# An 80-residue minibinder and its interface with a bacterial antitoxin domain

The starting design was a helical minibinder of 80 residues that laid its second and third helices against its target, an antitoxin Xre/MbcA/ParS-like toxin-binding domain-containing protein from Gammaproteobacteria.

Target sequence: MKSEIDIEVAKKLFHKIASEWSLTAAEINALLGGTGDIDDRQLTEEDILKISTIAGIYGALQTLFVDESQWRGWVRKPNSDWNGLSALDVMISGKLEDIQKVRNYLSAWGEQHNL

Starting design: MARYSRENRERLRELERRIREAYERLRRKYRGGSEEERQAFLRMGNLIRALAFMARRDPDDDTIDELEAELEKFEEEAAQ

Co-folded model of the target and the binder:
Amino acid sequence: MKSEIDIEVAKKLFHKIASEWSLTAAEINALLGGTGDIDDRQLTEEDILKISTIAGIYGALQTLFVDESQWRGWVRKPNSDWNGLSALDVMISGKLEDIQKVRNYLSAWGEQHNL
Amino acid sequence: MARYSRENRERLRELERRIREAYERLRRKYRGGSEEERQAFLRMGNLIRALAFMARRDPDDDTIDELEAELEKFEEEAAQ
């Protein structure tokens, strides 16, 4: 299989998601591990995996919530499953594993509701 | 501010139908495939789903064009 992600599409998508989630510049930078503006540097494979995972989170939220205020704001909502931390709090460590944890959380939630 | 046309909404409906068809073909194709192949499929699918959701709310020309371009790659994979 030769499926490839277009780098420029991935960057544009990430910025659109960040805008919809109302992320600050500091939060955007932290999400990618504090490595600087993605528009000013070459993306690593790990950066692409992070962006793809974030896109997966974005898409999953649209499936799980019908209310726009819920899926736009979910990443900032305190979550008792993370001791009051939000999904954003988990993800801004900048580690791929933490972003994947949030993505997997949403997949498990959908499976519990037979989605 | 983003803008869109009636044409772009009609384009999106067709693209969404194509997405469903391509996704089902690829899911069947990779049911027994390697984990690496499955992950590559899921990564591309993540981008396509995100673009489609954005286009549903605001079908501007750039979003529709990007969605179609990425979907064509997805469909090419499904056809092989």

Every structure and binding outcome described here was computed, and none was measured in an experiment.

Helix 2 supplied most of the interface. At one end, its A40, F41 and M44 met the target's N-terminal loop. In the middle, its L47, A50, L51 and M54 gathered around target L13, and at the far end its R57 formed a salt bridge with target E20. Helix 3 ran alongside, pairing E66 with target K12 and K16 and resting E77 against target M1.

Each step below made one or two substitutions in the reference, meaning the best design up to that point, and was judged against it. Target residues are always labelled as such, and all others belong to the binder.

## Around the target's N-terminal loop

In step 1, M44→F was predicted to stabilize the complex greatly. The methionine, on helix 2, had touched target S3 and E4. Phenylalanine kept those neighbours and also reached target M1 and I5, while further along the helix R57 gained a hydrogen bond to target Q62. A broad, rigid ring probably gave the loop's hydrophobic side chains a better surface to settle on than a thin, flexible chain had. This design became the reference.

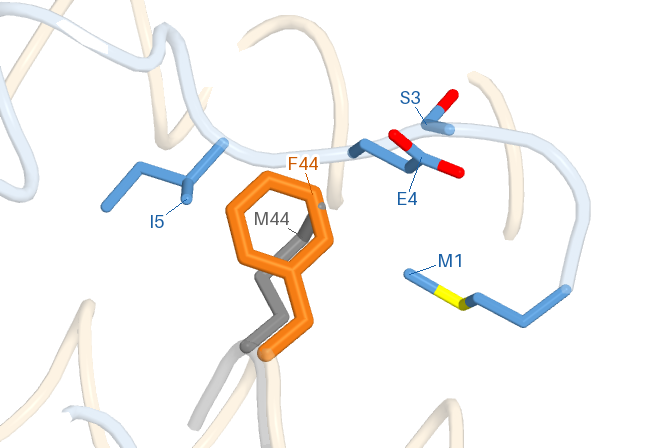
M44→F beside target M1, S3, E4 and I5, with the old side chain in gray, the new one in orange and target residues in blue. Each close-up shows one of several predicted models, with close polar atoms joined by dashes; the discussion ignores those that don't recur across predictions.

Step 2 tried A40→L, one turn earlier on helix 2, and the design ranked worse. Alanine had sat against target M1, whereas leucine only grazed target S3. Y30, on helix 1, also lost its hold on target M1, including a backbone hydrogen bond. The larger side chain may have crowded the tip of the loop, and a new salt bridge from R43 to target E45 did not compensate. Alanine stayed.

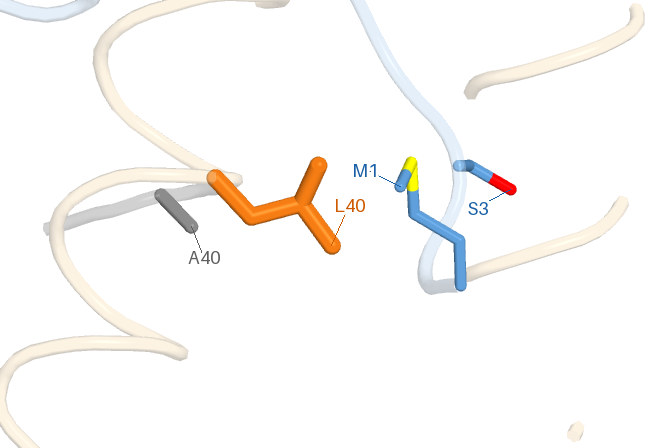
A40→L with target M1 and S3.

With R43→N on helix 2 and E70→K on helix 3, step 3 was predicted to bind far more weakly. R43 had lain against target L49 and S52, while asparagine hydrogen-bonded to target R103 instead. E70 had contacted target I5, D6 and V9, while lysine bonded to the backbone of target E4. A positive charge near the acidic target D6 might look attractive, but no salt bridge formed, the whole binder shifted, and F44 lost target I5. Either substitution could have been responsible, and neither was kept.

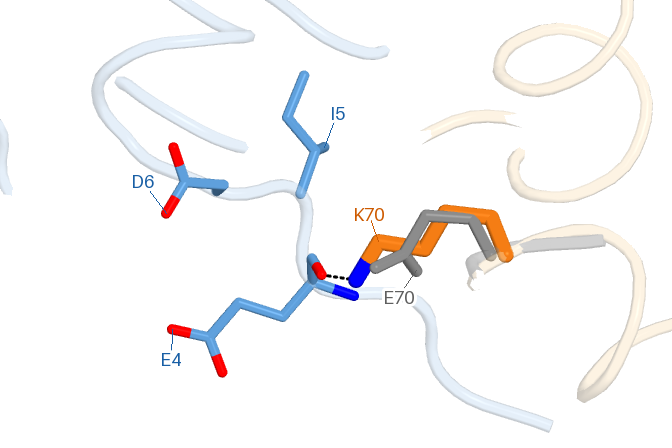
E70→K near target E4, I5 and D6, with the old binder overlaid on the new pose.

Step 4 combined F44→R with E77→G, and predicted affinity decreased sharply. Arginine made a salt bridge with target E4 but gave up the ring's contacts with target M1, S3 and I5. Near the end of helix 3, E77 had touched target M1 and hydrogen-bonded to target K2 and S3, none of which glycine maintained. Y30 let go of target M1 as well. A new ion pair was apparently a poor trade for this wider grip on the loop, and the pair was dropped.

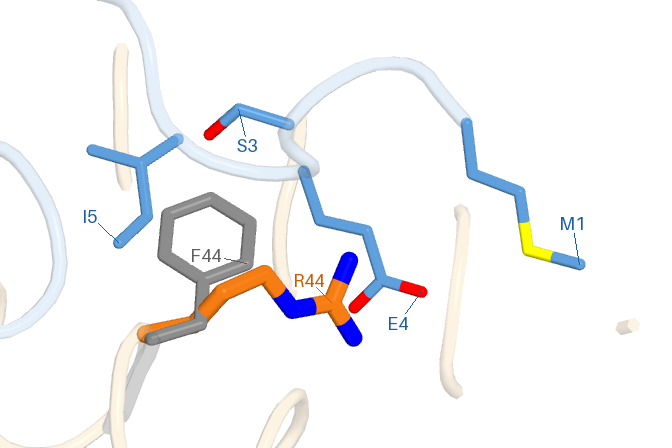
F44→R among target M1, S3, E4 and I5.

## The polar edges of helices 2 and 3

Step 5 introduced N46→D and E66→D, which together were predicted to stabilize the complex. On helix 2, aspartate preserved the asparagine's contact with target G56 and added a salt bridge to target R103, supplying a charge with almost no change in shape. On helix 3, the shorter D66 still touched target V9 and paired with target K12. The new salt bridge seemed the likelier source of the gain, although this step could not separate the two substitutions. Both were carried into the new reference.

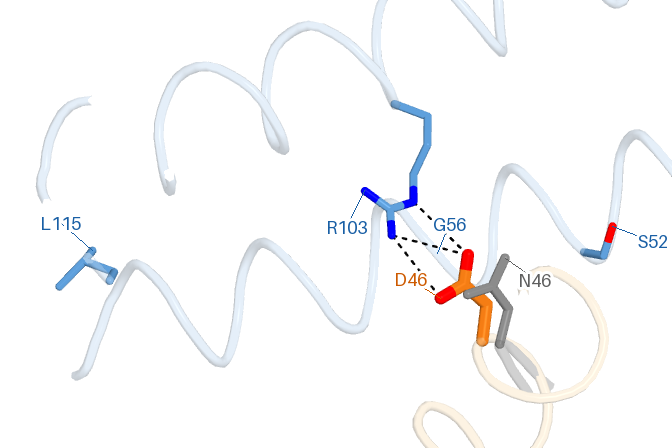
N46→D with target S52, G56, R103 and L115.

E77→W, in step 6, was predicted to destabilize the complex. Glutamate had rested on target M1 and hydrogen-bonded to the backbone of target K2, but tryptophan found no lasting partner. Both Y30 and F44 also lost target M1. A carboxylate can accept hydrogen bonds from the exposed backbone of a loop, and E77 may thereby have held this one in place for its neighbours. The glutamate was retained.

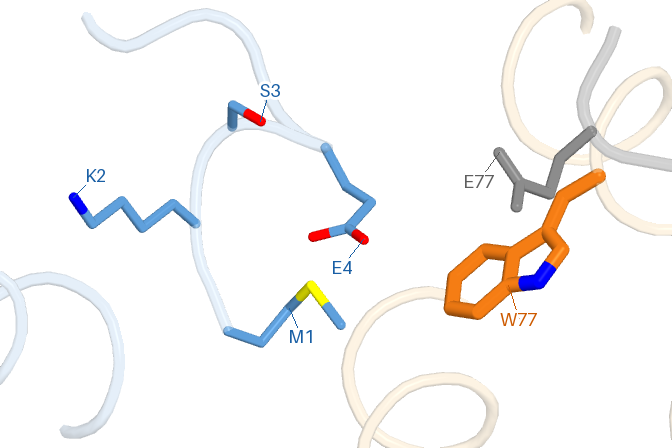
E77→W alongside target M1, K2, S3 and E4.

Step 7 made two substitutions in helix 2, A40→G and R49→L, and ranked about the same as the reference. Position 40 only brushed target M1 with either residue, and position 49 had no consistent target contact before or after. A few contacts slipped elsewhere, including that of M54 with target I17, but neither substituted side chain appeared to carry much of this interface. The reference was unchanged.

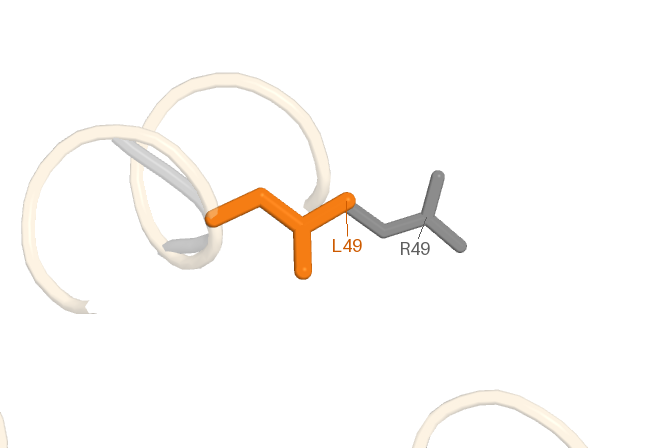
R49→L, with no target residue near enough to be drawn.

## The hydrophobic middle of helix 2

In step 8, A50→M together with E70→M ranked far worse. A50 had nestled against target L13 and A55, while E70 had touched target I5 and bonded to the backbone of target D6. The variant could not be placed reliably on the target, so there were no new contacts to interpret. Methionine may have been too large for the alanine's space, or the loss of the glutamate may have mattered, or both. Neither went forward.

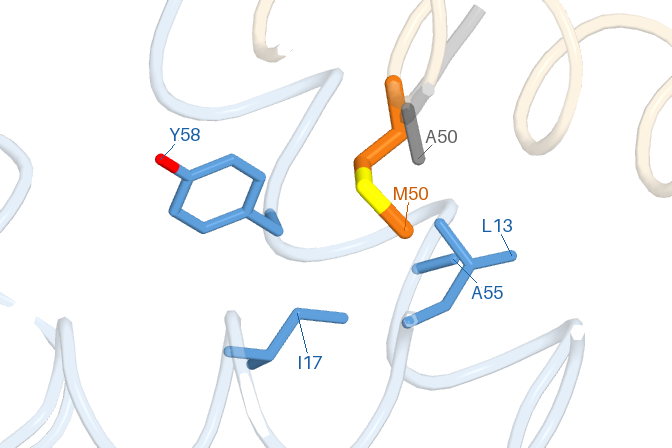
A50→M with target L13, I17, A55 and Y58.

Step 9, L47→F, left predicted affinity essentially unchanged. Leucine had contacted target I5 and S52. The ring kept target I5 and exchanged target S52 for target V9, A10 and L13, a more hydrophobic set of neighbours. Meanwhile R43 lost target S52 and E70 lost target I5, so gains and losses may have cancelled. A longer list of contacts did not make a better design, and leucine remained.

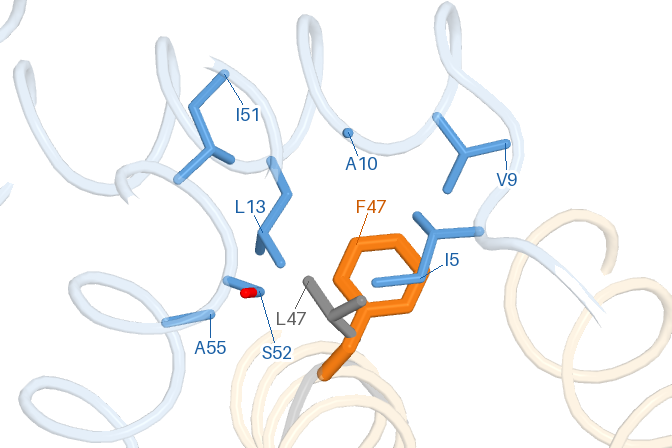
L47→F amid target I5, V9, A10, L13, I51, S52 and A55.

The pairing of R43→F with E70→Q in step 10 was predicted to destabilize the complex severely. Phenylalanine retained the arginine's neighbours, target L49 and S52, and added target I5 and I48. Glutamine kept the hydrogen bond to the backbone of target D6 but no longer touched target I5. These local changes hardly explained so large a drop. The cost may have arisen at the loop, where Y30 and F44 lost target M1 and K73 lost target S3. The pair was discarded.

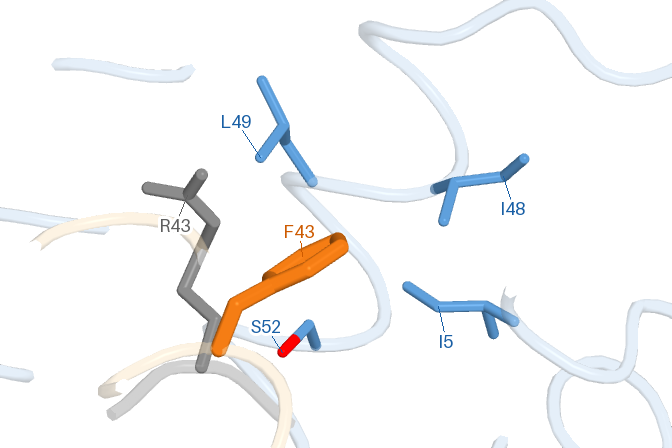
R43→F with target I5, I48, L49 and S52.

## Helix 3 and the surroundings of target M1

Step 11 put D66→E and F74→M into helix 3, with no clear change in predicted affinity. The restored glutamate touched target V9 and formed a salt bridge with target K12, as aspartate had, and methionine took over the ring's contact with target M1. The reference kept D66 and F74.

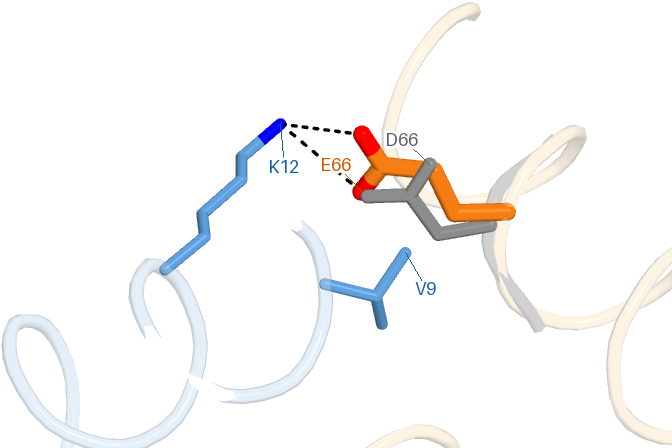
D66→E next to target V9 and K12.

Step 12 tested F74→M alone, and it ranked level with the reference. Both hydrophobic side chains lay against target M1, so an aromatic ring seemed unnecessary here. Read alongside step 11, this suggested that the length of the acid at position 66 mattered little, which strengthened the case for N46→D as the useful half of step 5. F74 stayed in place.

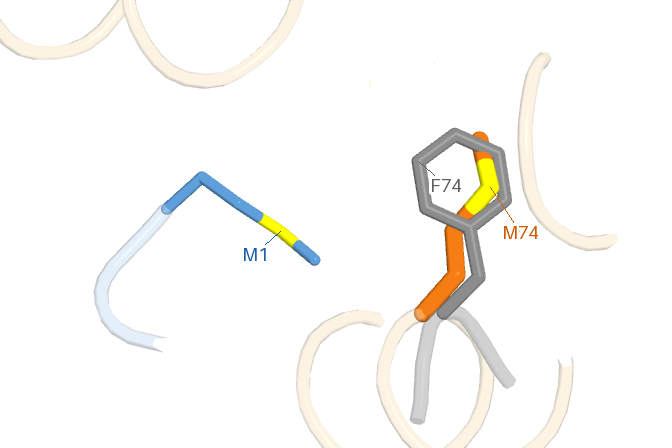
F74→M beside target M1.

Carrying L26→Y and F44→R, the design in step 13 was predicted to bind more weakly. On helix 1, tyrosine reached target L115, where leucine had made no regular contact. Arginine lay along target S3 and E4 and bonded to the loop's backbone, but abandoned target M1 and I5. Y30 and F74 also came away from target M1. As in step 4, a second substitution clouded the cause, though both results fitted a preference for a hydrophobic residue at position 44. Neither substitution was adopted.

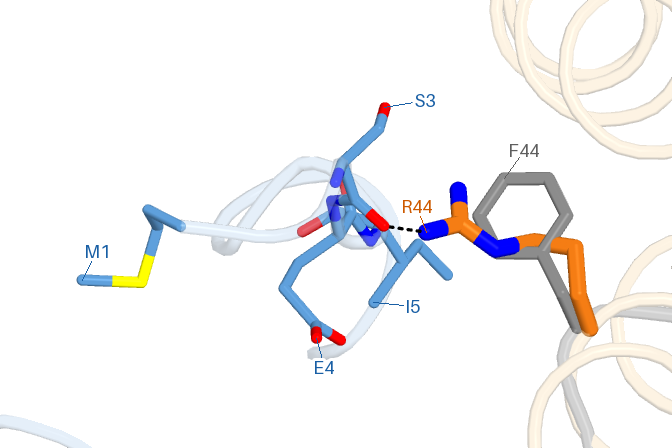
F44→R with target M1, S3, E4 and I5.

Predicted affinity decreased in step 14, which joined F74→Y to E77→M. Tyrosine failed to maintain the phenylalanine's contact with target M1. Methionine only skimmed that same residue and lacked the carboxylate that had bonded to the backbone of target K2. With F44 losing target M1 and K73 losing target S3, the loop again appeared less well held. The reference stood.

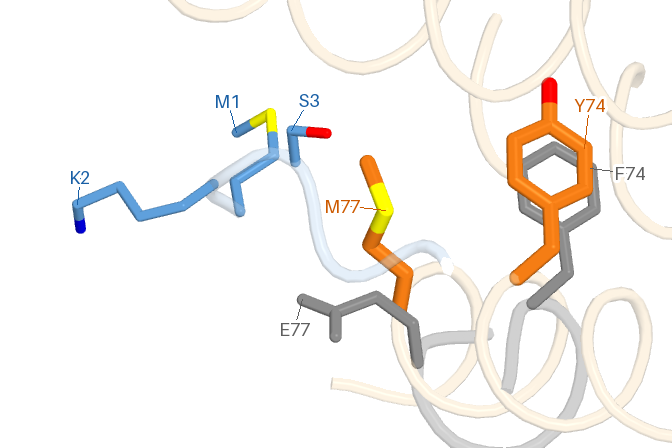
F74→Y and E77→M near target M1, K2 and S3.

## From target Y58 back to the loop

Step 15 placed M54→I in helix 2, and the design was predicted to bind more tightly. Methionine had spread across target L13, K16, I17 and Y58, whereas isoleucine touched only target K16 and Y58. R49 picked up target G59, but the contacts alone did not explain the gain. One possibility is that a compact, branched side chain has less freedom to lose on binding. This design became the reference.

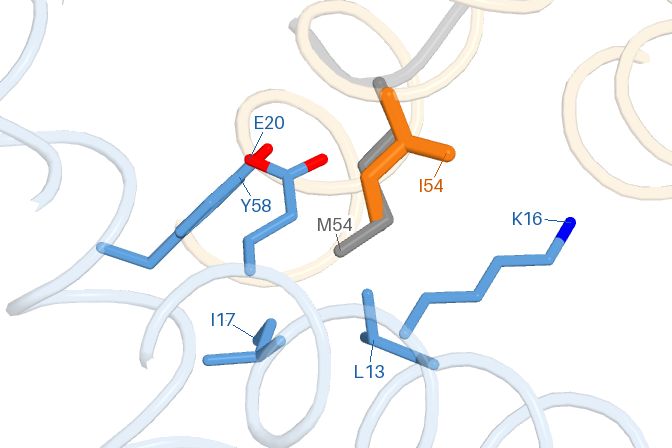
M54→I with target L13, K16, I17, E20 and Y58.

On its own in step 16, A40→G was predicted neither to stabilize nor to destabilize the complex. Glycine, like alanine, made only glancing contact with target M1. Together with steps 2 and 7, this suggested a position that could spare its methyl group but had trouble accommodating extra bulk. Alanine was kept.

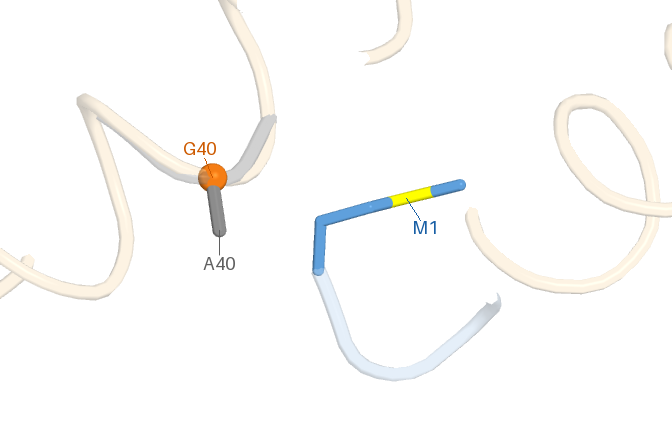
A40→G near target M1.

Step 17 coupled L47→F with F74→N and ranked worse. The new ring again reached target I5, V9, A10 and L13, while asparagine kept only a trace of the contact between F74 and target M1. Since L47→F alone had been neutral in an earlier reference, suspicion fell on the small, polar asparagine, a poor match for a methionine side chain. Both were set aside.

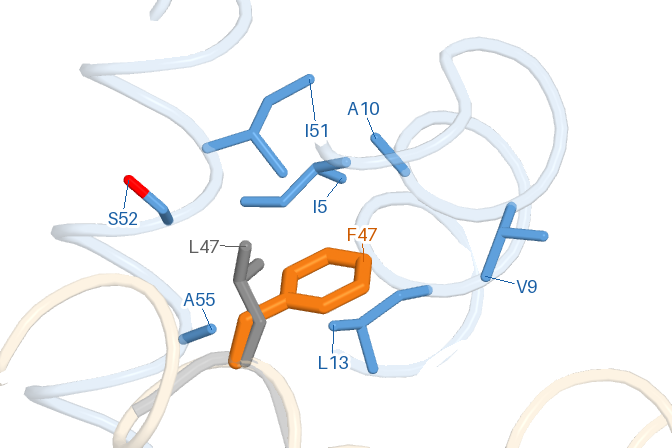
L47→F shown with target I5, V9, A10, L13, I51, S52 and A55.

With E77→R in step 18, predicted affinity decreased. Glutamate had touched target M1 and hydrogen-bonded to both the backbone and the side chain of target S3. Arginine replaced these interactions with a salt bridge to target E4, and K73 lost target S3. Accepting hydrogen bonds from the loop appeared to be worth more than matching its negative charge, and E77 was retained.

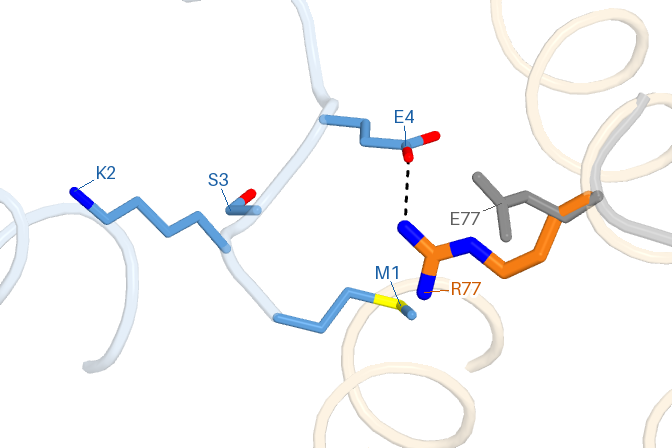
E77→R with target M1, K2, S3 and E4.

## The interface as a whole

The best design overall was the one from step 15, carrying M44→F, N46→D, M54→I and E66→D. It ranked far better than the starting design, and its interface was predicted with confidence.

Final design: MARYSRENRERLRELERRIREAYERLRRKYRGGSEEERQAFLRFGDLIRALAFIARRDPDDDTIDDLEAELEKFEEEAAQ

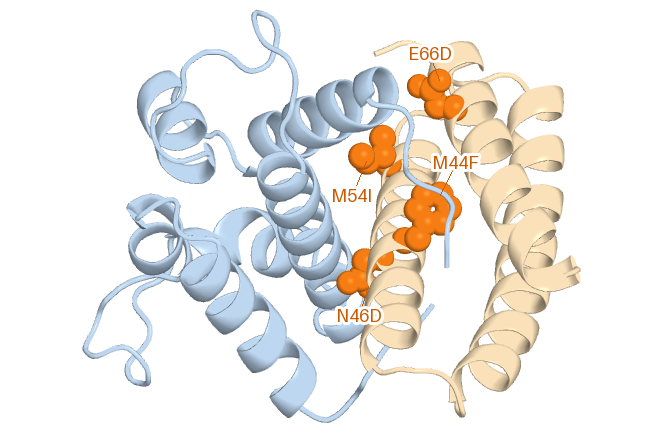
The final complex, with the target in pale blue, the binder in pale orange and the side chains that differ from the start as orange spheres.

The predictions favored a binder that holds the target's N-terminal loop from several sides, with Y30, F44, F74 and E77 all meeting target M1. Phenylalanine at position 44 gave the largest predicted gain. Position 74 accepted either phenylalanine or methionine, while designs with the more polar tyrosine or asparagine ranked worse, each alongside another substitution. At position 77, the predictions favored a hydrogen-bonding glutamate over every replacement tried.

Along the target's helices, they favored isoleucine over methionine at position 54, either leucine or phenylalanine at 47, and probably aspartate at 46, opposite target R103. Either acid served at 66, opposite target K12. L51, F53 and R57 also sat in this part of the interface but were never varied.

The predictions argued against bulk at position 40, and against trading the loop contacts of positions 44 and 77 for an arginine near target E4. They also favored leaving R43, the small A50 and E70 alone, with one caveat: every substitution at 43 or 50 came with one at 70, so the large predicted losses could not be assigned to any one of the three.